Shaping a minibinder for a dTTP/UTP pyrophosphatase

The starting design is a 78-residue minibinder that lays its third strand alongside a strand of the target, a dTTP/UTP pyrophosphatase from Gammaproteobacteria. All structures and effects on binding here come from computation, and none has been tested experimentally.

Target sequence: MDQLITLASRSPRRKELLELIGIKYHSIMVVVDETPDPNEGAEMYVLRMALEKARRGYAVAEGGAPALGADTAVVLDDQILGKPKDKTHARDMLLSLSGHTHRVVTGVALADDREATRLSVSHVTLRTITEEEVERYWASGEPADKAGAYAIQGLGGVFVEHLEGSYTGVMGLPLYETTLLFDEFALPWREGWSG

Starting design: RRSSLKIEIEVDEEGWLDLRFNDNEYAIQMNADQTDEEFIEILEDLIGDEEDYEEIKELVLEGFREWKREYRRRRRRR

Backbone model:
Amino acid sequence: MDQLITLASRSPRRKELLELIGIKYHSIMVVVDETPDPNEGAEMYVLRMALEKARRGYAVAEGGAPALGADTAVVLDDQILGKPKDKTHARDMLLSLSGHTHRVVTGVALADDREATRLSVSHVTLRTITEEEVERYWASGEPADKAGAYAIQGLGGVFVEHLEGSYTGVMGLPLYETTLLFDEFALPWREGWSG
Amino acid sequence: RRSSLKIEIEVDEEGWLDLRFNDNEYAIQMNADQTDEEFIEILEDLIGDEEDYEEIKELVLEGFREWKREYRRRRRRR
Repeated sequence: MDQLITLASRSPRRKELLELIGIKYHSIMVVVDETPDPNEGAEMYVLRMALEKARRGYAVAEGGAPALGADTAVVLDDQILGKPKDKTHARDMLLSLSGHTHRVVTGVALADDREATRLSVSHVTLRTITEEEVERYWASGEPADKAGAYAIQGLGGVFVEHLEGSYTGVMGLPLYETTLLFDEFALPWREGWSG
Repeated sequence: RRSSLKIEIEVDEEGWLDLRFNDNEYAIQMNADQTDEEFIEILEDLIGDEEDYEEIKELVLEGFREWKREYRRRRRRR
């Protein structure tokens, strides 16, 4: 109908965040080749992935609305942590993050005939996590499809000692940076607030 | 009630497969080095919970295989 944007994602979290601030959208799931370029840092990687998703989302969407893409990486010691393959991998990830500060970087991109990107970088400190907690957390099912094997908005939130940065960026869609992109494109994104 | 499933699939030379069904839209970047099994894993992650998954999978996999064959033909001409 009156879609402000095309969301190039099927992420429930990104959908929830857009809905939270009243954005009307149509969703297209864009699956890109996720192979990192040689010597590509995490920040450049998420920006490139977000932009590729936005460009393709715009290319296939009907109606001419700009497309929003996003990509999130959990980074420890300059290594991107993906989703755990299994229980053992999740345990190793959680124990490596335990008691340390890691980065969560999210790139967002908006594209039509124009293109723009923004980056959200957050530092997340986890308290020490016990082996028993790791076992019970895996058994909950929550970590299985999460980069870094935890979710700040869910049960994993009990592990987060300190956050410096964007809570919504850590969830996967930094609302501040996203609305800056909307303003750059002169989108009337506040109209959804009138109900 | 879903006996009349409408599936739209488009494939381009650059390796994009566009899939539409039941108001869902997907754009999937294919790679000629992927095995059928690797591609099926991607599909299962994306749409494995869909009621009509097996029907959609067969059509999408056919498009992927056809694209790979065409890709290889173009490379031989070089």

The binder's Glu25, Ala27 and Gln29 form backbone hydrogen bonds with target Met29 and Val31. Nearby, binder Trp16, Asp12 and Asp18 gather around target Arg56, while Leu46 reaches the paired strands from the binder's first helix. Each candidate makes replacements in the working design, the best so far, and is compared with it.

What happens with Y26E+N31Y+D45E? Binder Tyr26 rests against target Arg10 and Met29, Asn31 grazes target Asp33, and Asp45 has no steady contact.

Prediction: The set is very harmful, leaving no reliable pose. A charge beside Met29 may be unwelcome, but the replacements cannot be separated.

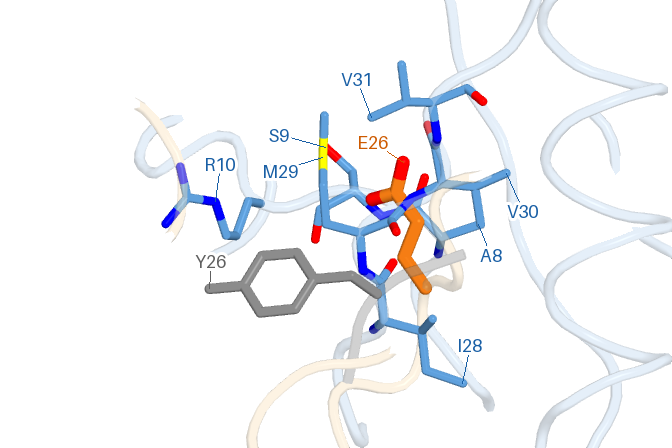
Y26E overlaid on the earlier pose near target Arg10 and Met29, with the old side chain gray, the new one orange and target residues blue. Throughout, dashed lines are the polar contacts of just the one model drawn; the text goes by what most predictions agree on, which may be fewer bonds.

How does D12E+L46S fare? Binder Asp12 forms a salt bridge with target Arg56, and Leu46 touches target Arg10, Met29 and Val31.

Prediction: The pair is neutral. Glu12 keeps the bridge and Ser46 still meets Met29 and Val31, suggesting some latitude at both positions.

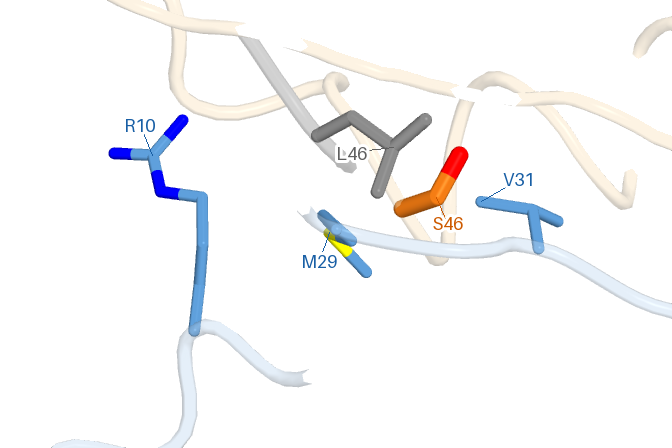
L46S beside target Arg10, Met29 and Val31.

What does W16D do? The binder's tryptophan, on the second strand, lies against target Val30 and Arg56.

Prediction: It ranks far worse, with no dependable placement. Aspartate could pair with arginine, but probably cannot replace the ring's broad packing surface.

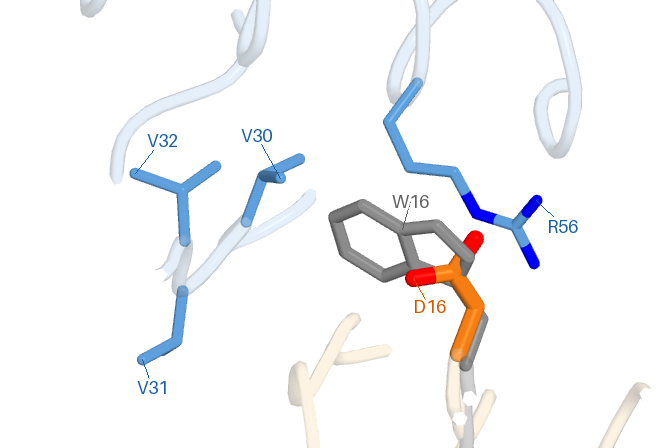
W16D overlaid on the earlier pose near target Val30 and Arg56.

And D18G+A27S? Binder Asp18 bridges to target Arg56, while Ala27 pairs with the target strand and touches its Val30.

Prediction: This candidate falls far behind, and its pose is uncertain. Glycine may loosen the binder's sheet, or serine may be too polar for this spot.

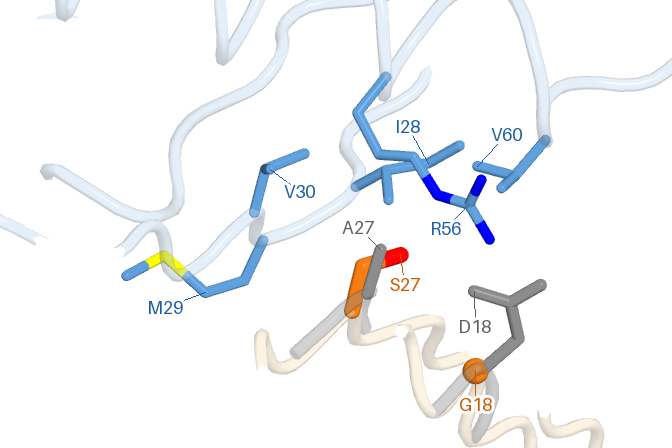
D18G+A27S overlaid on the earlier pose near target Val30, Arg56 and Val60.

What about Y26V alone, where the binder's tyrosine meets target Arg10 and Met29?

Prediction: It is beneficial and becomes the working design. Val26 keeps the Met29 contact, while binder Asp45 gains a salt bridge to Arg10, Trp16 reaches target Val32 and Asn31 hydrogen-bonds to target Asp33. Valine favors strands, and its smaller size may let the partners settle together.

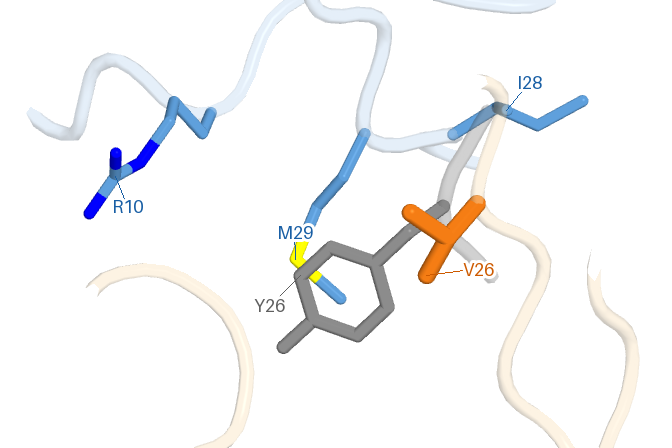
Y26V beside target Arg10, Ile28 and Met29.

Where does I9V+E25Q land? Binder Ile9 has no steady target contact; Glu25 hydrogen-bonds to target His26, touches Ile28 and pairs with Met29.

Prediction: The pair comes out ahead and is carried forward. Gln25 trades His26 for a hydrogen bond to the backbone of target Val60, which an amide can donate and a carboxylate cannot. Binder Ile47 also reaches Met29. Val9 makes no contact, though it could contribute indirectly.

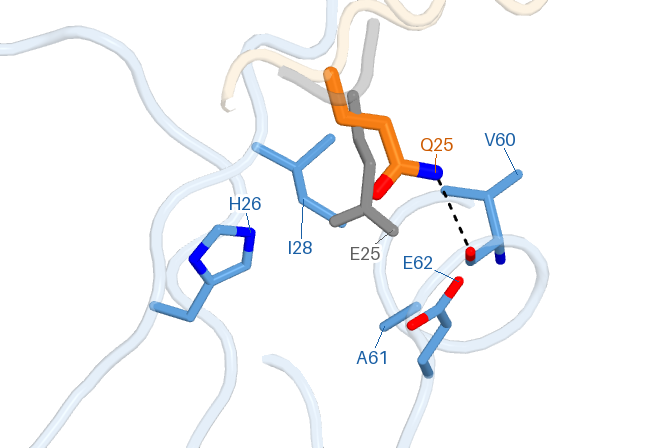
E25Q among target His26, Ile28 and Val60.

What follows from R20F+I28M? Binder Arg20 now engages target Glu62 and the Val60 backbone, and binder Ile28 sits against target Val31.

Prediction: The candidate ranks worse. Met28 still touches Val31, but Phe20 holds no steady contact, so the lost polar links are the likelier cause.

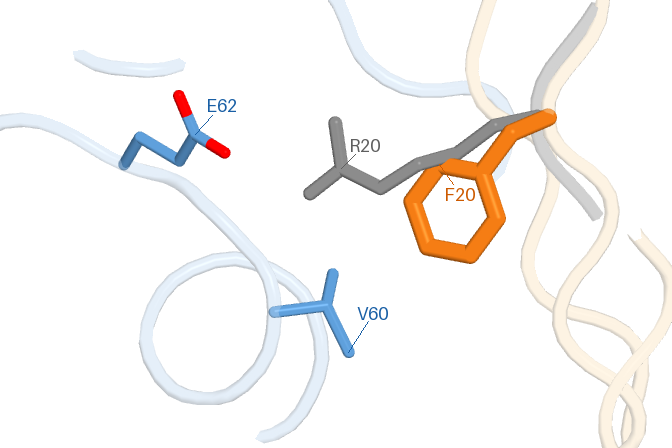
R20F near target Val60 and Glu62.

How about N31T+V60A? Binder Asn31, in a loop, hydrogen-bonds to target Asp33; the binder's own Val60, in its second helix, has no steady contact.

Prediction: These are harmless, but bring no gain and are not kept. Thr31 leans against Asp33 instead, and binder Asp18 loses its bridge to target Arg56, suggesting neither polar link is essential.

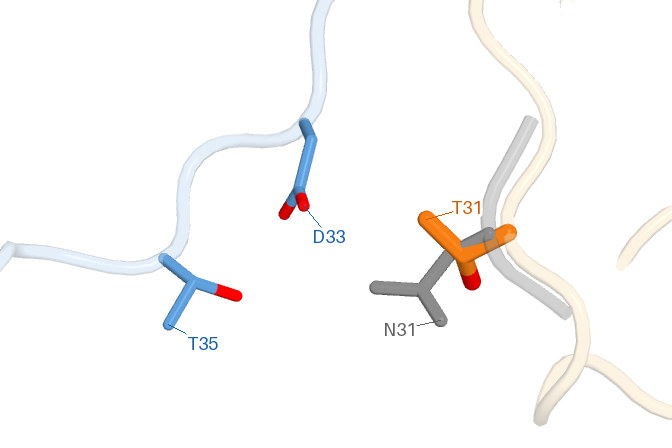
N31T beside target Asp33 and Thr35.

What comes of Q25M+L46V? Binder Gln25 contacts target Ile28, Met29 and Val60, while Leu46 covers target Arg10, Met29 and Val31.

Prediction: The ranking is about level, so the working design stays. Met25 packs against Ile28 and Val60, perhaps compensating for the lost hydrogen bond. Val46 retains only Met29.

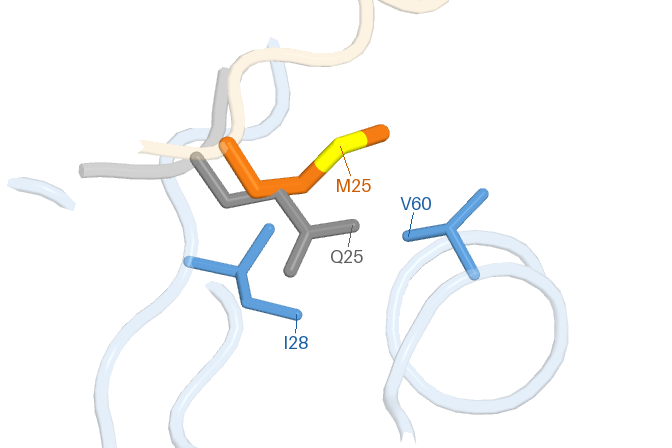
Q25M between target Ile28 and Val60.

What is the effect of Q29V+D36E+L46K? Binder Gln29 pairs with target Val31, touches Val32 and hydrogen-bonds to the Asp33 backbone. Binder Asp36 has no steady contact, and Leu46 covers target Arg10, Met29 and Val31.

Prediction: The trio is helpful and becomes the working design. Val29 preserves the pairing and packing, while Lys46 touches Val31 and bridges to target Glu34. Binder Glu50 gains a bridge to Arg10, although Asp18 loses its own to target Arg56; Glu36 makes no contact. A strand-favoring valine and new charge pairs are plausible reasons, but no replacement is isolated.

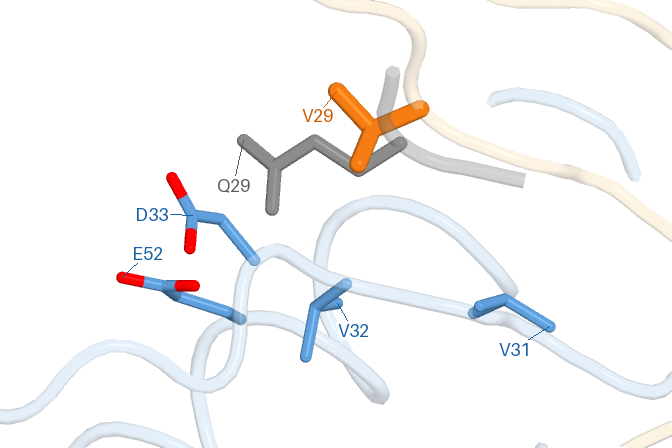
Q29V beside target Val31, Val32 and Asp33.

What happens with F21Q+Q25F+K46I? Binder Phe21 only brushes target Arg10, Gln25 lies by target Ile28 and Val60, and Lys46 meets target Val31 and Glu34.

Prediction: The combination is strongly deleterious, with no trustworthy pose. Isoleucine cannot form the salt bridge, and Phe21 may support the binder's fold, but the cause is unresolved.

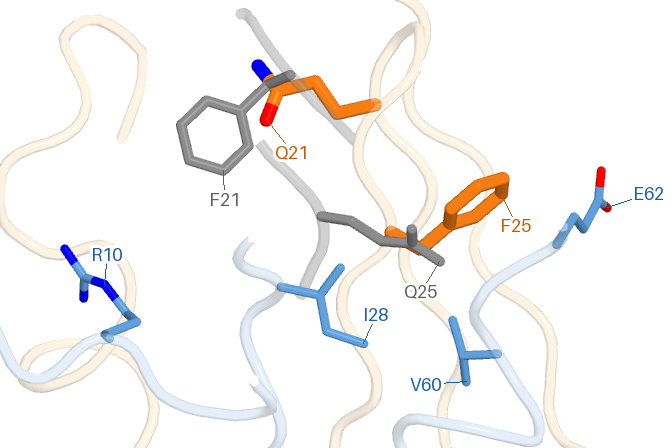
F21Q+Q25F near target Arg10, Ile28 and Val60.

How does W16Q+A27N+K46V compare? Binder Trp16 spans target Val30, Val32 and Arg56, Ala27 pairs with the strand and touches target Val60, and Lys46 bridges to target Glu34.

Prediction: It is far inferior by the score. Gln16 hydrogen-bonds to Arg56 but abandons both valines, and Val46 loses Glu34. Asn27 keeps the pairing. Lost tryptophan packing probably contributes.

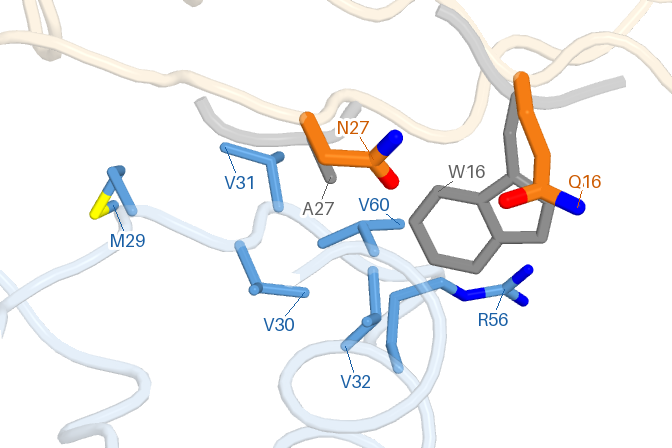
W16Q+A27N among target Val30, Val32, Arg56 and Val60.

And Q25Y+V26M? Binder Gln25 hydrogen-bonds to the target's Val60 backbone, and Val26 touches target Met29.

Prediction: The pair ranks much worse. Tyr25 packs against target Ile28 and Val60 without that bond, Met26 reaches Met29 and Val31, and binder Ala27 loses Val60. Extra bulk may disturb the strand's fit, though the contacts do not clearly explain so large a drop.

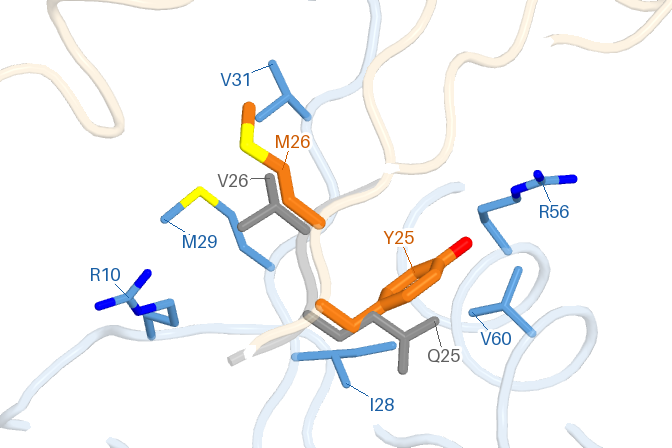
Q25Y+V26M near target Ile28, Met29, Val31 and Val60.

What does F21D+E50K do? Binder Phe21 grazes target Arg10, with which Glu50, in a binder loop, forms a salt bridge.

Prediction: It is very harmful. Neither new residue holds a target contact, and binder Lys46 loses target Glu34. Lysine may be repelled by Arg10, while aspartate could unsettle the binder's second strand.

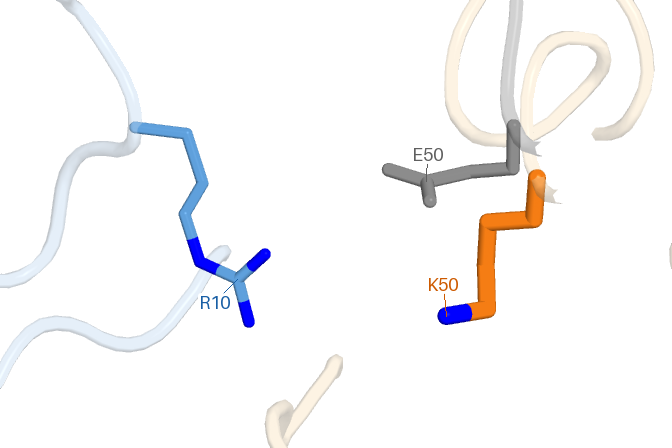
E50K near target Arg10.

What about Q25E+V26Y+K46L, which restores three starting residues? Binder Gln25, Val26 and Lys46 currently engage target Val60, Met29 and Glu34, respectively.

Prediction: The candidate comes out far behind. Glu25 returns to target His26, Tyr26 to Arg10, and Leu46 to Met29 and Val31. The bridges from the binder to Arg10, Glu34 and Glu62 disappear. Tyrosine may obstruct access to Arg10, consistent with the earlier Y26V result.

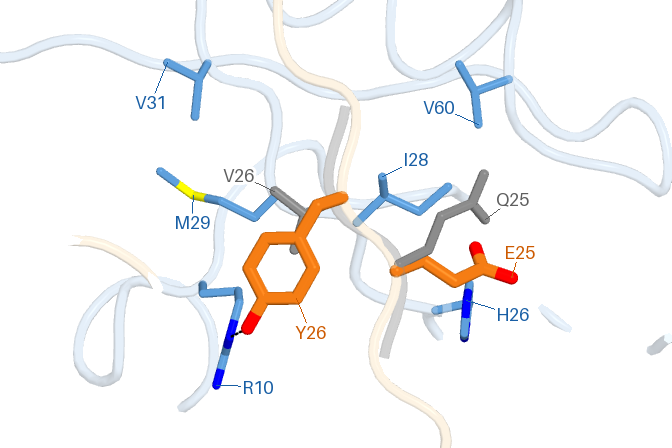
Q25E+V26Y near target Arg10, His26, Ile28 and Met29.

Where does D12W+W16E+E50Y land? Binder Asp12 and Glu50 bridge to target Arg56 and Arg10, and Trp16 covers target Val30, Val32 and Arg56.

Prediction: The set is strongly deleterious. Glu16 takes over the Arg56 bridge but leaves the valines, Trp12 finds no steady contact, and Tyr50 merely rests against Arg10. Charge pairing again seems a poor substitute for the ring at position 16.

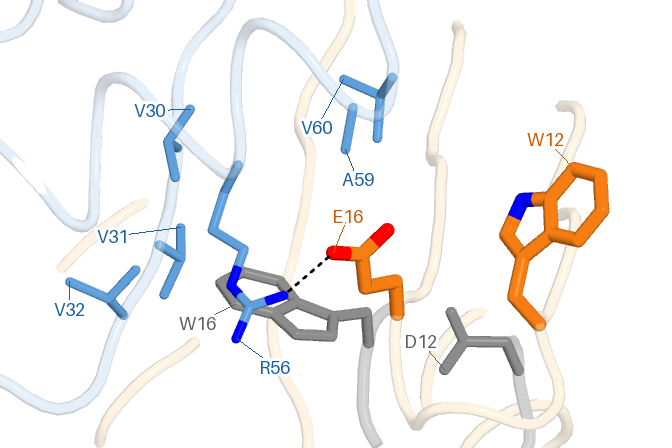
D12W+W16E near target Val30, Val32 and Arg56.

How does W16Y+K46R fare? Binder Trp16 packs against target Val30, Val32 and Arg56, and Lys46 meets target Val31 and Glu34.

Prediction: It ranks worse. Arg46 keeps both contacts and adds target Met29, but Tyr16 touches only Arg56, and binder Asp12 loses its bridge. The smaller ring is the likelier cause.

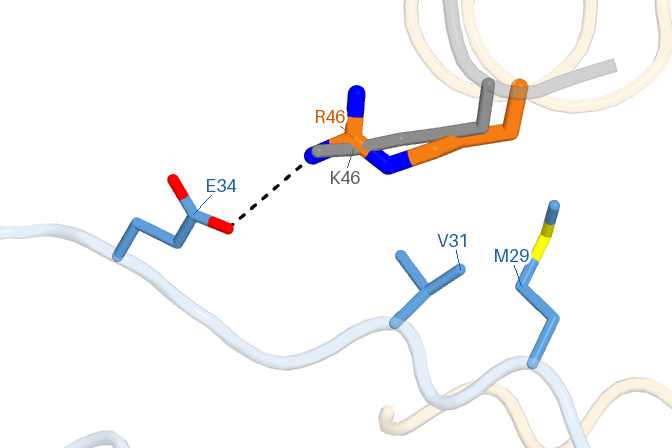
K46R beside target Met29, Val31 and Glu34.

The best design overall carries I9V+E25Q+Y26V+Q29V+D36E+L46K. It ranks far better than the start, with a confidently modeled interface.

Final design: RRSSLKIEVEVDEEGWLDLRFNDNQVAIVMNADQTEEEFIEILEDKIGDEEDYEEIKELVLEGFREWKREYRRRRRRR

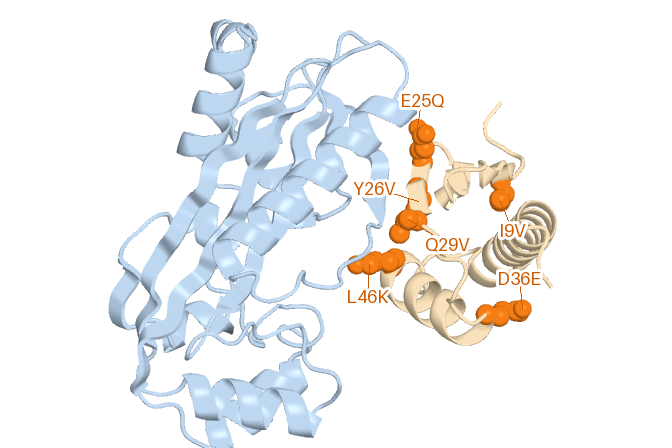
The final complex, with the target pale blue, the binder pale orange and the side chains that differ from the start as orange spheres.

The predictions favor a binder strand paired with target Met29 and Val31 and lined with modest side chains: glutamine at 25, valine at 26 and 29, alanine at 27 and isoleucine at 28. Beside it, they favor tryptophan at binder position 16, covering target Val30, Val32 and Arg56. Complementary charges surround this center, with binder Asp12 facing target Arg56, Arg20 facing Glu62, Lys46 facing Glu34 and Glu50 facing Arg10.

They disfavor smaller or polar substitutes for Trp16 and tyrosine at 26. With less certainty, since these changes came in combinations, they also argue against aromatic rings at 25, polar residues at 21 or 27, and removing the charges at 20 and 50.